# Side-chain requirements of a minibinder for a Bacillota methyltransferase domain

The target is a methyltransferase domain-containing protein from Bacillota, with the sequence: MLKSNKNLMKTSSKIQELYTKRALHYESLYINRLGWGKELDAFFHNSNYLQTSLKILDAGCGTGVITRTLYKIAEEKGYEGLVFHAFDLTQGMLDIFQKQIIEKGIKNVKLEQADVLNPDSLPSNWNEYGLIISSALLEYIPKENVNSALSNLKQLLKDGGILLIFITRHNFVTSLAGKFWWKINLFEEDKFIAILQNVGFNKIEQKNLPSLWSKYIMVFEVS

The starting design is a minibinder of 89 residues: DDEFDVEILLGMAPNAEEARDFLEYVWEEFEEASRRARRRGDRRRGRRRRGRQRRFMRAIERLIRRKFPDDREVRRLARRELRRARRAA

In silico complex, binder last:
């Protein structure tokens, strides 16, 4: 939601500290109190995305809720040999994520500061993913660059790999939050599907969230 | 659920000043939506909006009491807007 904002990256270190503090507040409110963490846990626990030896990329990872959720489930289910990579444009988010990794004893997660619009900002061996997750990233990309962001992610997939997208649903509540707080772009469902088709994704499936979160978040599985 | 919606929206206000600014923004958006419904003569849409406005303002008022217990001005504003929403019904 506030994972990356290019205009904020050009500001002073005092503004960076404020943005980081807001990110911690967002994590406490949305993930813990409003149950987004539980929603993600249930979604991935009841899905078939994880398997032994899977290479996973968390694109626009923020404080790492997706990666931490997947890591926990992989341990619970006994999957081994997983590779977890994650990147975000905002170093403050990555610092929070790194702290969580250390505190929870999480191993084999690699973090990079990188821009989805600039593939060269990623290490050269960050490719051939079986699963890429994009959560609360595309909303912050200028609309004219969203196709490019998606194309760059598509090129990082291995043959048969899946891109799983969590993106803000357009409604009255999210338009208020998106305009006033988050400074994000909102997409109509049918128009976002058209964007996915134009990028070259031929298999597009919309997944359901069973709770109140379905009012705010759309989920697309594409390959 | 109106309380979930309000938590999504107002829970991010870092202080009472931004909460006051957001409160006024929300009220104006509801008023504009009501004006559009009246111009179109759409009574069903108008009734739905007024009902939602009342519930939403009640949820906002409760959250402001919890989040900013020591700020008399923002609490008074939230109570005022809730009263306005109740009278508009």
């Amino acid at each position: 939601m506030l994972k990356s904002n290019k205009n904020l990256m050009k500001t002073s270190s005092k503004i960076q500290e404020l943005y980081t503090k807001r990110a911690l507040h967002y994590e406490s409110l949305y993930i813990n109190r409003l149950g987004w963490g539980k929603e993600l846990d249930a979604f991935f626990h009841n899905s078939n995305y994880l398997q032994t030896s899977l290479k996973i990329l968390d694109a626009g990872c923020g404080t790492g809720v997706i990666t931490r959720t997947l890591y926990k489930i992989a341990e619970e289910k006994g999957y081994e040999g997983l590779v977890f990579h994650a990147f975000d444009l905002t170093q403050g988010m990555l610092d929070i994520f790194q702290k969580q990794i250390i505190e929870k004893g999480i191993k084999n997660v690699k973090l990079e500061q990188a821009d989805v619009l600039n593939p060269d900002s990623l290490p050269s061996n960050w490719n051939e993913y079986g699963l890429i997750i994009s959560s609360a990233l595309l909303e912050y990309i200028p609309k004219e660059n969203v196709n490019s962001a998606l194309s760059n992610l598509k090129q990082l997939l291995k043959d048969g790999g899946i891109l799983l997208i969590f993106i803000t649903r357009h409604n009255f509540v999210t338009s208020l939050a998106g305009k006033f707080w988050w400074k994000i772009n909102l997409f109509e469902e049918d128009k976002f599907i058209a964007i996915l088709q134009n990028v070259g994704f031929n298999k597009i499936e919309q997944k359901n969230l069973p709770s109140l979160w379905s009012k705010y978040i759309m989920v697309f599985e594409v390959s | 659920d109106d309380e979930f919606d309000v938590e999504i929206l107002l829970g991010m206000a870092p202080n009472a000043e931004e909460a006051r600014d957001f409160l006024e923004y929300v009220w104006e958006e509801f008023e504009e939506a009501s004006r559009r419904a009246r111009r179109r003569g759409d009574r069903r849409r108008g009734r739905r909006r007024r009902g939602r406005q009342r519930r939403f303002m009640r949820a906002i008022e409760r959250l402001i009491r919890r989040k900013f217990p020591d700020d008399r001005e923002v609490r008074r504003l939230a109570r005022r807007e809730l009263r306005r929403a109740r009278r508009a019904a």

The site is helical and rich in aromatic residues. One stretch of the target contributes His25, Tyr26, Tyr30 and Leu34, together with the basic Arg22 and Arg33. Another contributes Phe172, Val173, Leu176, Phe180, Trp181 and Trp182, while Leu212, Trp213 and Tyr216 extend the surface. The binder meets this site mainly through its first two helices and the loop between them.

All structures and binding outcomes described here are computational predictions, and none comes from an assay. Each mutant is made from, and compared with, the best design so far, called the working design.

## The end of the first helix

Swapping in the substitution Met12 to Ala is predicted to make a far stronger binder. The methionine lies against target His25, Tyr26, Tyr30 and Trp181, whereas the alanine keeps the Trp181 contact and forms a backbone hydrogen bond to His25. A large gain despite reduced packing suggests that methionine crowds this aromatic cluster and that a methyl group lets the backbone settle. Ala12 enters the working design.

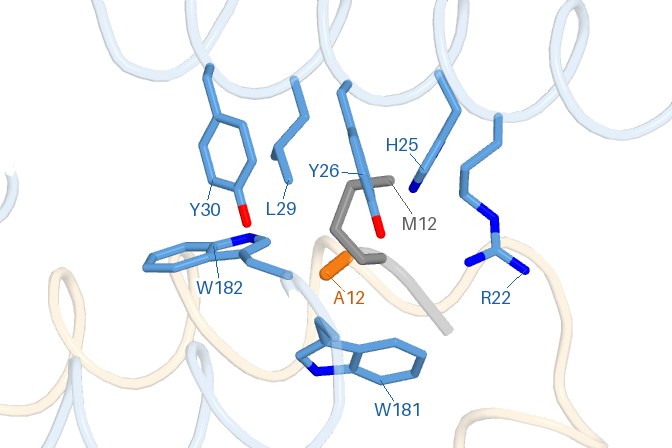
Met12 to Ala, with the old side chain in gray, the new one in orange, and target residues including His25, Tyr26, Tyr30 and Trp181 in blue. The close-ups each come from a single predicted structure, whose polar contacts are dashed; the text counts only contacts that most of the models share.

## The second helix and its neighbours

Relative to the working design, Phe30 to Tyr weakens the predicted association with the target. Both rings rest on target Phe172, so the contacts do not explain the loss. The added hydroxyl may give up water without finding a polar partner, and the substitution is not kept.

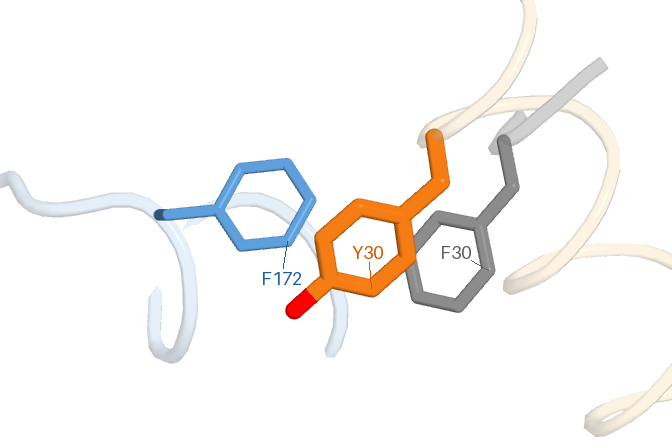
Phe30 to Tyr beside target Phe172.

With Phe30 to Glu, the modelled complex seems more loosely bound. Glutamate only grazes target Phe172, against which the original ring packs. A carboxylate is probably a poor replacement for an aromatic face on this nonpolar patch, and Phe30 stays.

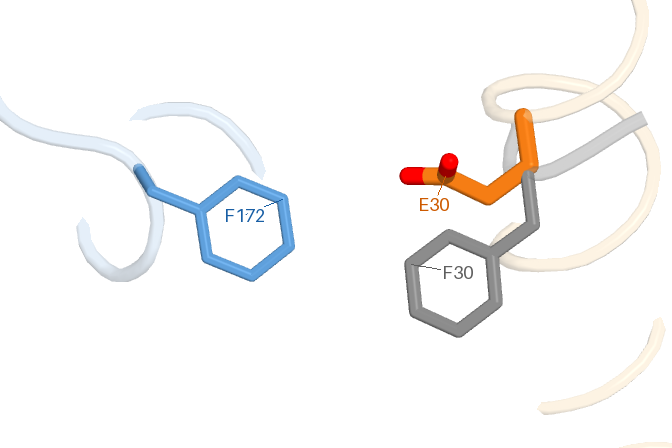
Phe30 to Glu beside target Phe172.

The mutant Glu29 to Ala shows a loss in computed affinity. Although charged at its tip, glutamate has methylene groups that can pack, and here it leans on target Leu176. Alanine scarcely reaches that leucine, which suggests that side-chain length matters. Glu29 is retained.

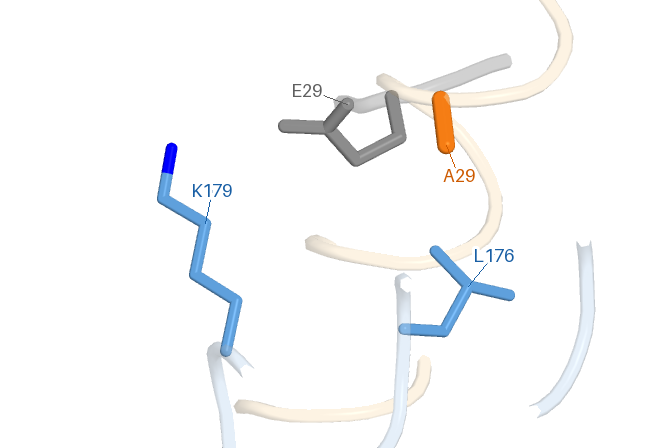
Glu29 to Ala with target Leu176 and Lys179.

Together, Glu18 to Tyr and Phe22 to Leu are expected to weaken the complex greatly. In the working design, Glu18 forms a salt bridge with target Arg22 and touches Trp181, while binder Phe22 sits against target Phe180 and Trp181. The mutant cannot be placed reliably on the target, so its contacts are unknown. Losing both a charge pair and an aromatic ring is a plausible cause, but this rejected mutant cannot separate the two.

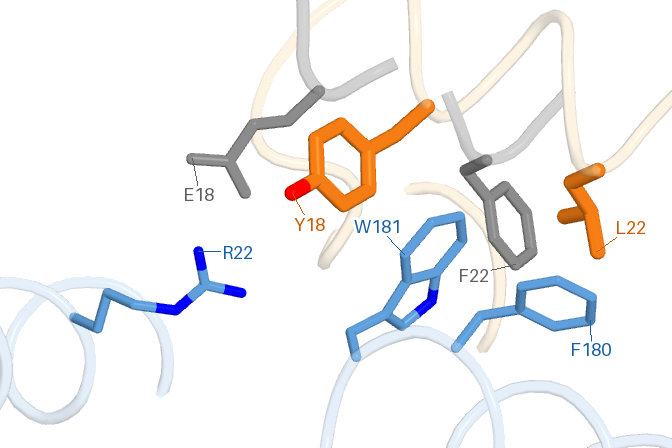
Glu18 to Tyr and Phe22 to Leu with target Arg22, Phe180 and Trp181.

Introducing Leu9 to Gln along with Glu29 to Lys is predicted to leave a far weaker binder. From the first helix, Leu9 nestles against target Val173, Leu176 and Ala177 and makes a backbone hydrogen bond to Trp181, while binder Glu29 also meets Leu176. No dependable binding mode emerges for the mutant. Glutamine may bring a polar amide into a hydrophobic patch, and lysine may be repelled by target Lys179, but neither effect is isolated. Both substitutions are discarded.

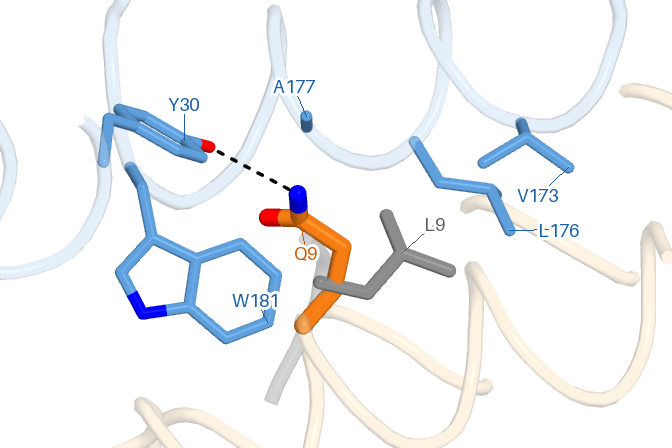
Leu9 to Gln among target Tyr30, Val173, Leu176, Ala177 and Trp181.

## The start of the first helix

Compared with the working design, Glu7 to Trp weakens the modelled association. At this stage the glutamate packs against target Leu34, and the tryptophan extends that contact to Leu29 and Arg33. The broader contact does not account for the loss. One possibility is that an acid better suits the neighbourhood of Arg33, with which Glu7 forms a salt bridge in the starting design. Glu7 remains.

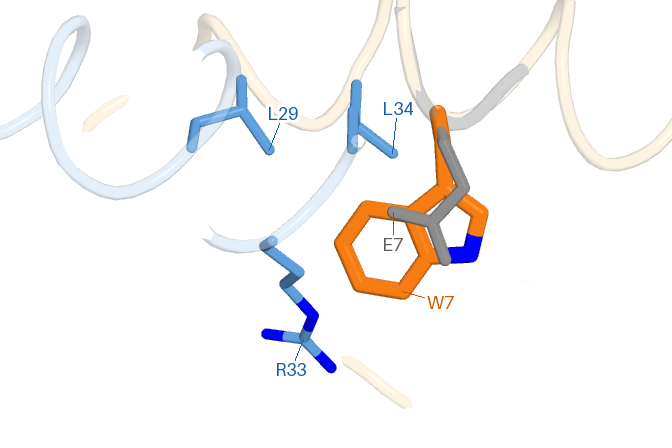
Glu7 to Trp with target Leu29, Arg33 and Leu34.

With Phe4 to Leu, the predicted complex seems about as tightly bound. Leucine preserves the contacts with target Leu34, Leu212 and Tyr216 but loses Trp213, and binder Asp5 gains a backbone hydrogen bond to target Tyr216. The position thus appears to accept a large aliphatic side chain as well as a ring. In the absence of a gain, the working design keeps Phe4.

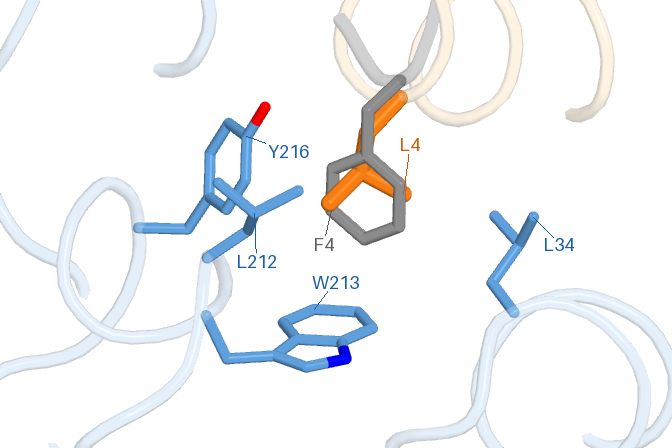
Phe4 to Leu among target Leu34, Leu212, Trp213 and Tyr216.

## Charged positions on the second and third helices

The mutant Lys67 to Pro shows a large loss in predicted affinity. The lysine has no persistent contact with the target, yet the mutant has no reliably modelled position on it. Proline lacks the amide hydrogen that a helix needs, so it probably distorts the third helix and, indirectly, the binding face. Lys67 is kept.

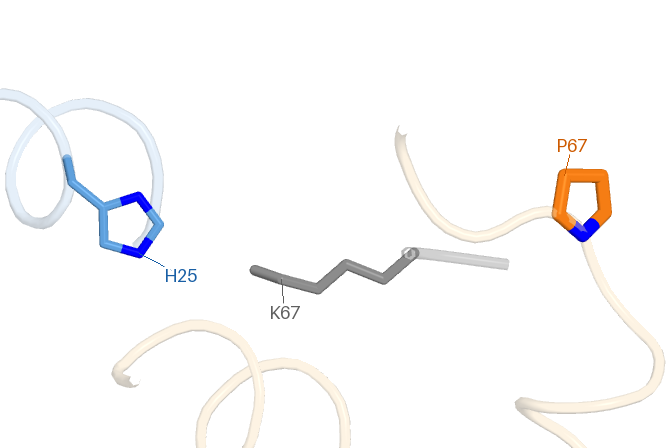
Lys67 to Pro, with the mutant superimposed on the earlier design's pose and target His25 drawn.

On its own, Glu18 to Tyr is expected to weaken the complex greatly. Tyrosine still touches target Trp181 but cannot form the salt bridge with Arg22. Elsewhere, binder Ala12 loses its backbone hydrogen bond to target His25, and binder Arg66 comes close to the like-charged target Arg33. The salt bridge may therefore help to position the whole binder, and Glu18 stays. This substitution could suffice to explain the earlier double mutant, leaving the effect of Phe22 to Leu unresolved.

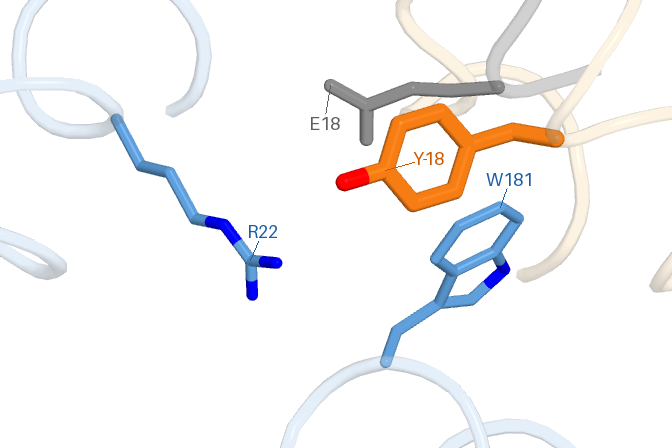
Glu18 to Tyr with target Arg22 and Trp181.

Swapping in Asp21 to Val is predicted to give a much weaker binder. Either residue merely brushes target Phe180, so the local contacts offer little explanation. Further away, binder Leu9 loses target Val173 and binder Arg66 approaches target Arg33, although binder Tyr25 gains a hydrogen bond to target Lys179. Valine, branched close to the backbone, may disturb the second helix and shift the interface. It is not carried forward.

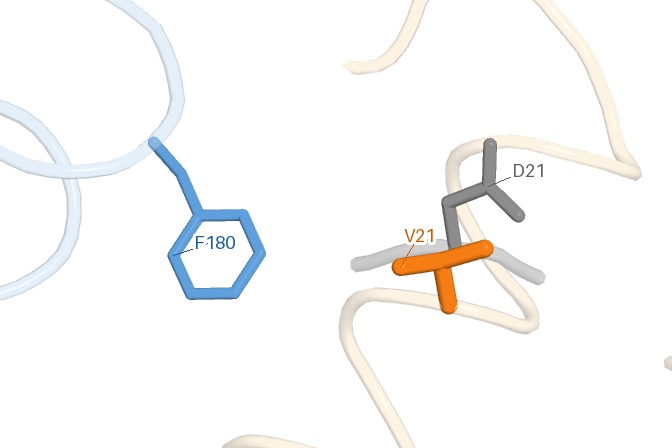
Asp21 to Val beside target Phe180.

## The connecting loop

Relative to the working design, Pro14 to Leu strengthens the predicted association. Proline makes only glancing contact with target His25 and Trp181, whereas leucine packs against Arg22 and His25. Its longer side chain plausibly covers the aliphatic stem of the arginine and the histidine ring, outweighing the loss of the backbone hydrogen bond between binder Ala12 and target His25. Leu14 joins the working design.

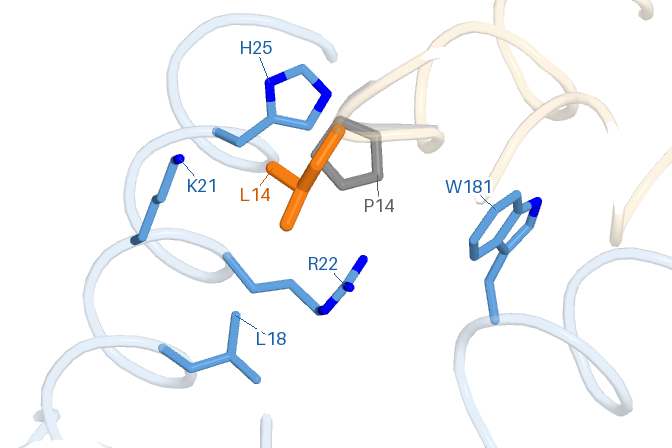
Pro14 to Leu with target Leu18, Lys21, Arg22, His25 and Trp181.

## The aromatic pocket and the Phe172 patch of the target

With Ile8 to Val, the modelled complex seems about as tightly bound. Valine retains the backbone hydrogen bond to target Tyr30 and the packing against Tyr30, Trp182 and Tyr216, but gives up Leu34, Val173 and Trp213. Those lost contacts apparently contribute little when isoleucine makes them. The working design is unchanged.

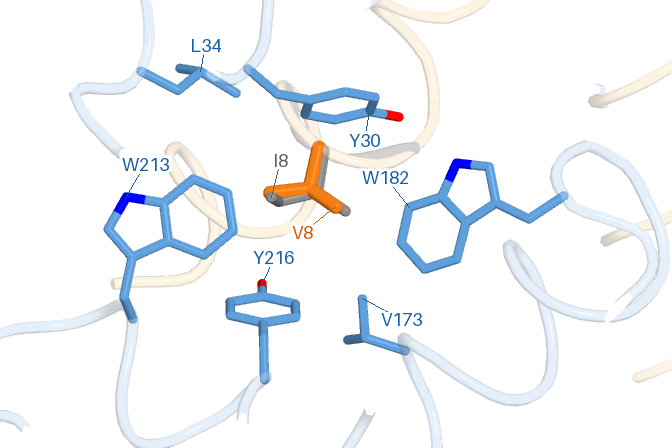
Ile8 to Val among target Tyr30, Leu34, Val173, Trp182, Trp213 and Tyr216.

The mutant combining Ile8 to Phe with Arg49 to Phe shows a gain in computed affinity. Phe8 keeps the backbone hydrogen bond to target Tyr30 and lies against Tyr30, Leu34, Trp182, Trp213 and Tyr216, though no longer Val173. On the third helix, where Arg49 has no lasting contact, Phe49 reaches target Phe172. Binder Tyr25 meanwhile loses its packing against target Lys179. Either new ring could benefit from its aromatic surroundings, so the gain belongs to the pair, and both are carried forward.

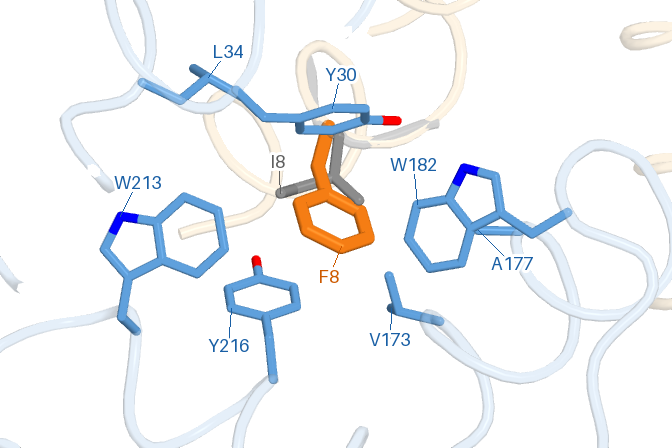
Ile8 to Phe among target residues including Tyr30, Leu34, Trp182, Trp213 and Tyr216.

Asp21 to Glu, combined with Phe30 to Tyr, is expected to weaken the complex. Binder residue 21 still only skims target Phe180, and the ring at binder position 30 still rests on target Phe172. These unchanged contacts do not reveal the cause, although the earlier result for tyrosine makes it a suspect. Neither substitution is adopted.

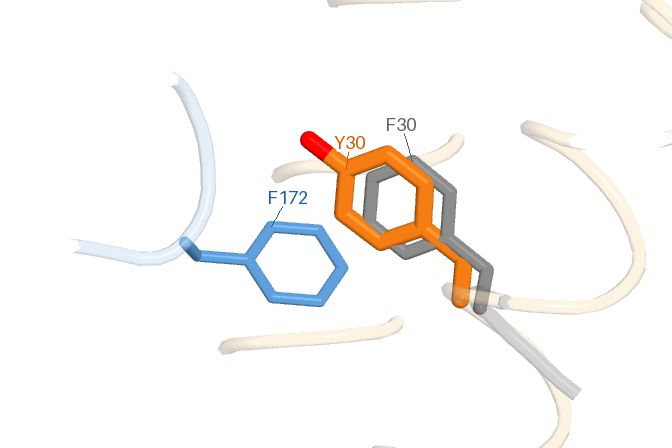
Phe30 to Tyr in the double mutant, beside target Phe172.

Introducing Phe30 to Tyr alone is again predicted to leave a weaker binder. Contact with target Phe172 persists, and an unsatisfied hydroxyl remains a possible reason. Tyrosine is thus disfavoured with or without binder Phe49, and it could explain the preceding loss without any contribution from Glu21. Phe30 is retained.

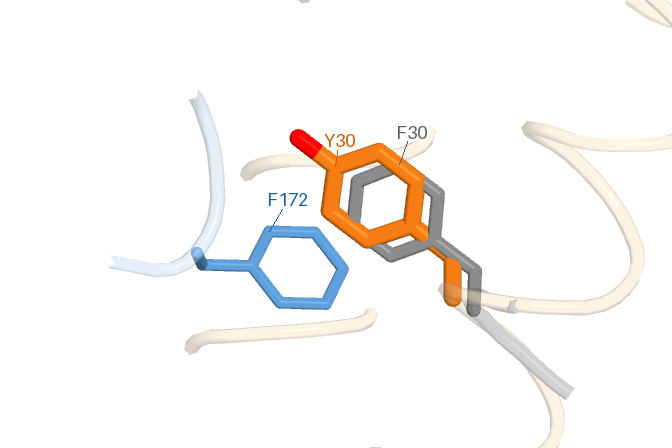
Phe30 to Tyr as a single substitution, beside target Phe172.

## The assembled interface

The best design overall carries Ile8 to Phe, Met12 to Ala, Pro14 to Leu and Arg49 to Phe. It is predicted to bind far better than the starting design, and its interface is modelled with confidence.

Its sequence is: DDEFDVEFLLGAALNAEEARDFLEYVWEEFEEASRRARRRGDRRRGRRFRGRQRRFMRAIERLIRRKFPDDREVRRLARRELRRARRAA

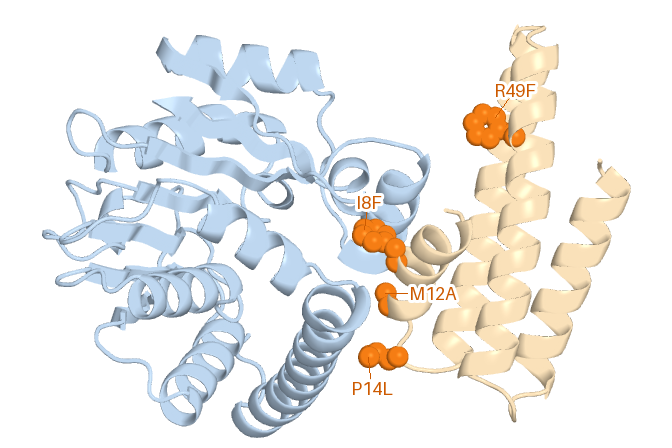
The whole final complex, with the target in pale blue, the binder in pale orange and the side chains that differ from the start as orange spheres.

The predictions favour a hydrophobic face on the first helix, with binder Phe4 and Phe8 against target Leu34, Trp213 and Tyr216, and binder Leu9 against target Val173, Leu176 and Ala177. Leucine is tolerated at position 4, and valine matches isoleucine at position 8, where the benefit of phenylalanine is established only together with Phe49. Near target His25 and Trp181, the preference is for a small residue at binder position 12, followed by leucine at loop position 14.

On the second helix, the predictions favour an acid at position 18 to pair with target Arg22, and a side chain at position 29 long enough to reach target Leu176. Binder Phe22 and Tyr25 cover target Phe180, although neither is tested alone, while Phe30 and, from the third helix, Phe49 present nonpolar rings to target Phe172. The changes to avoid are a hydroxyl or an acid at binder position 30, tryptophan at 7 and tyrosine at 18. Valine at 21 and proline at 67 are also strongly disfavoured, which suggests that predicted binding depends on sound helices even where they hardly meet the target.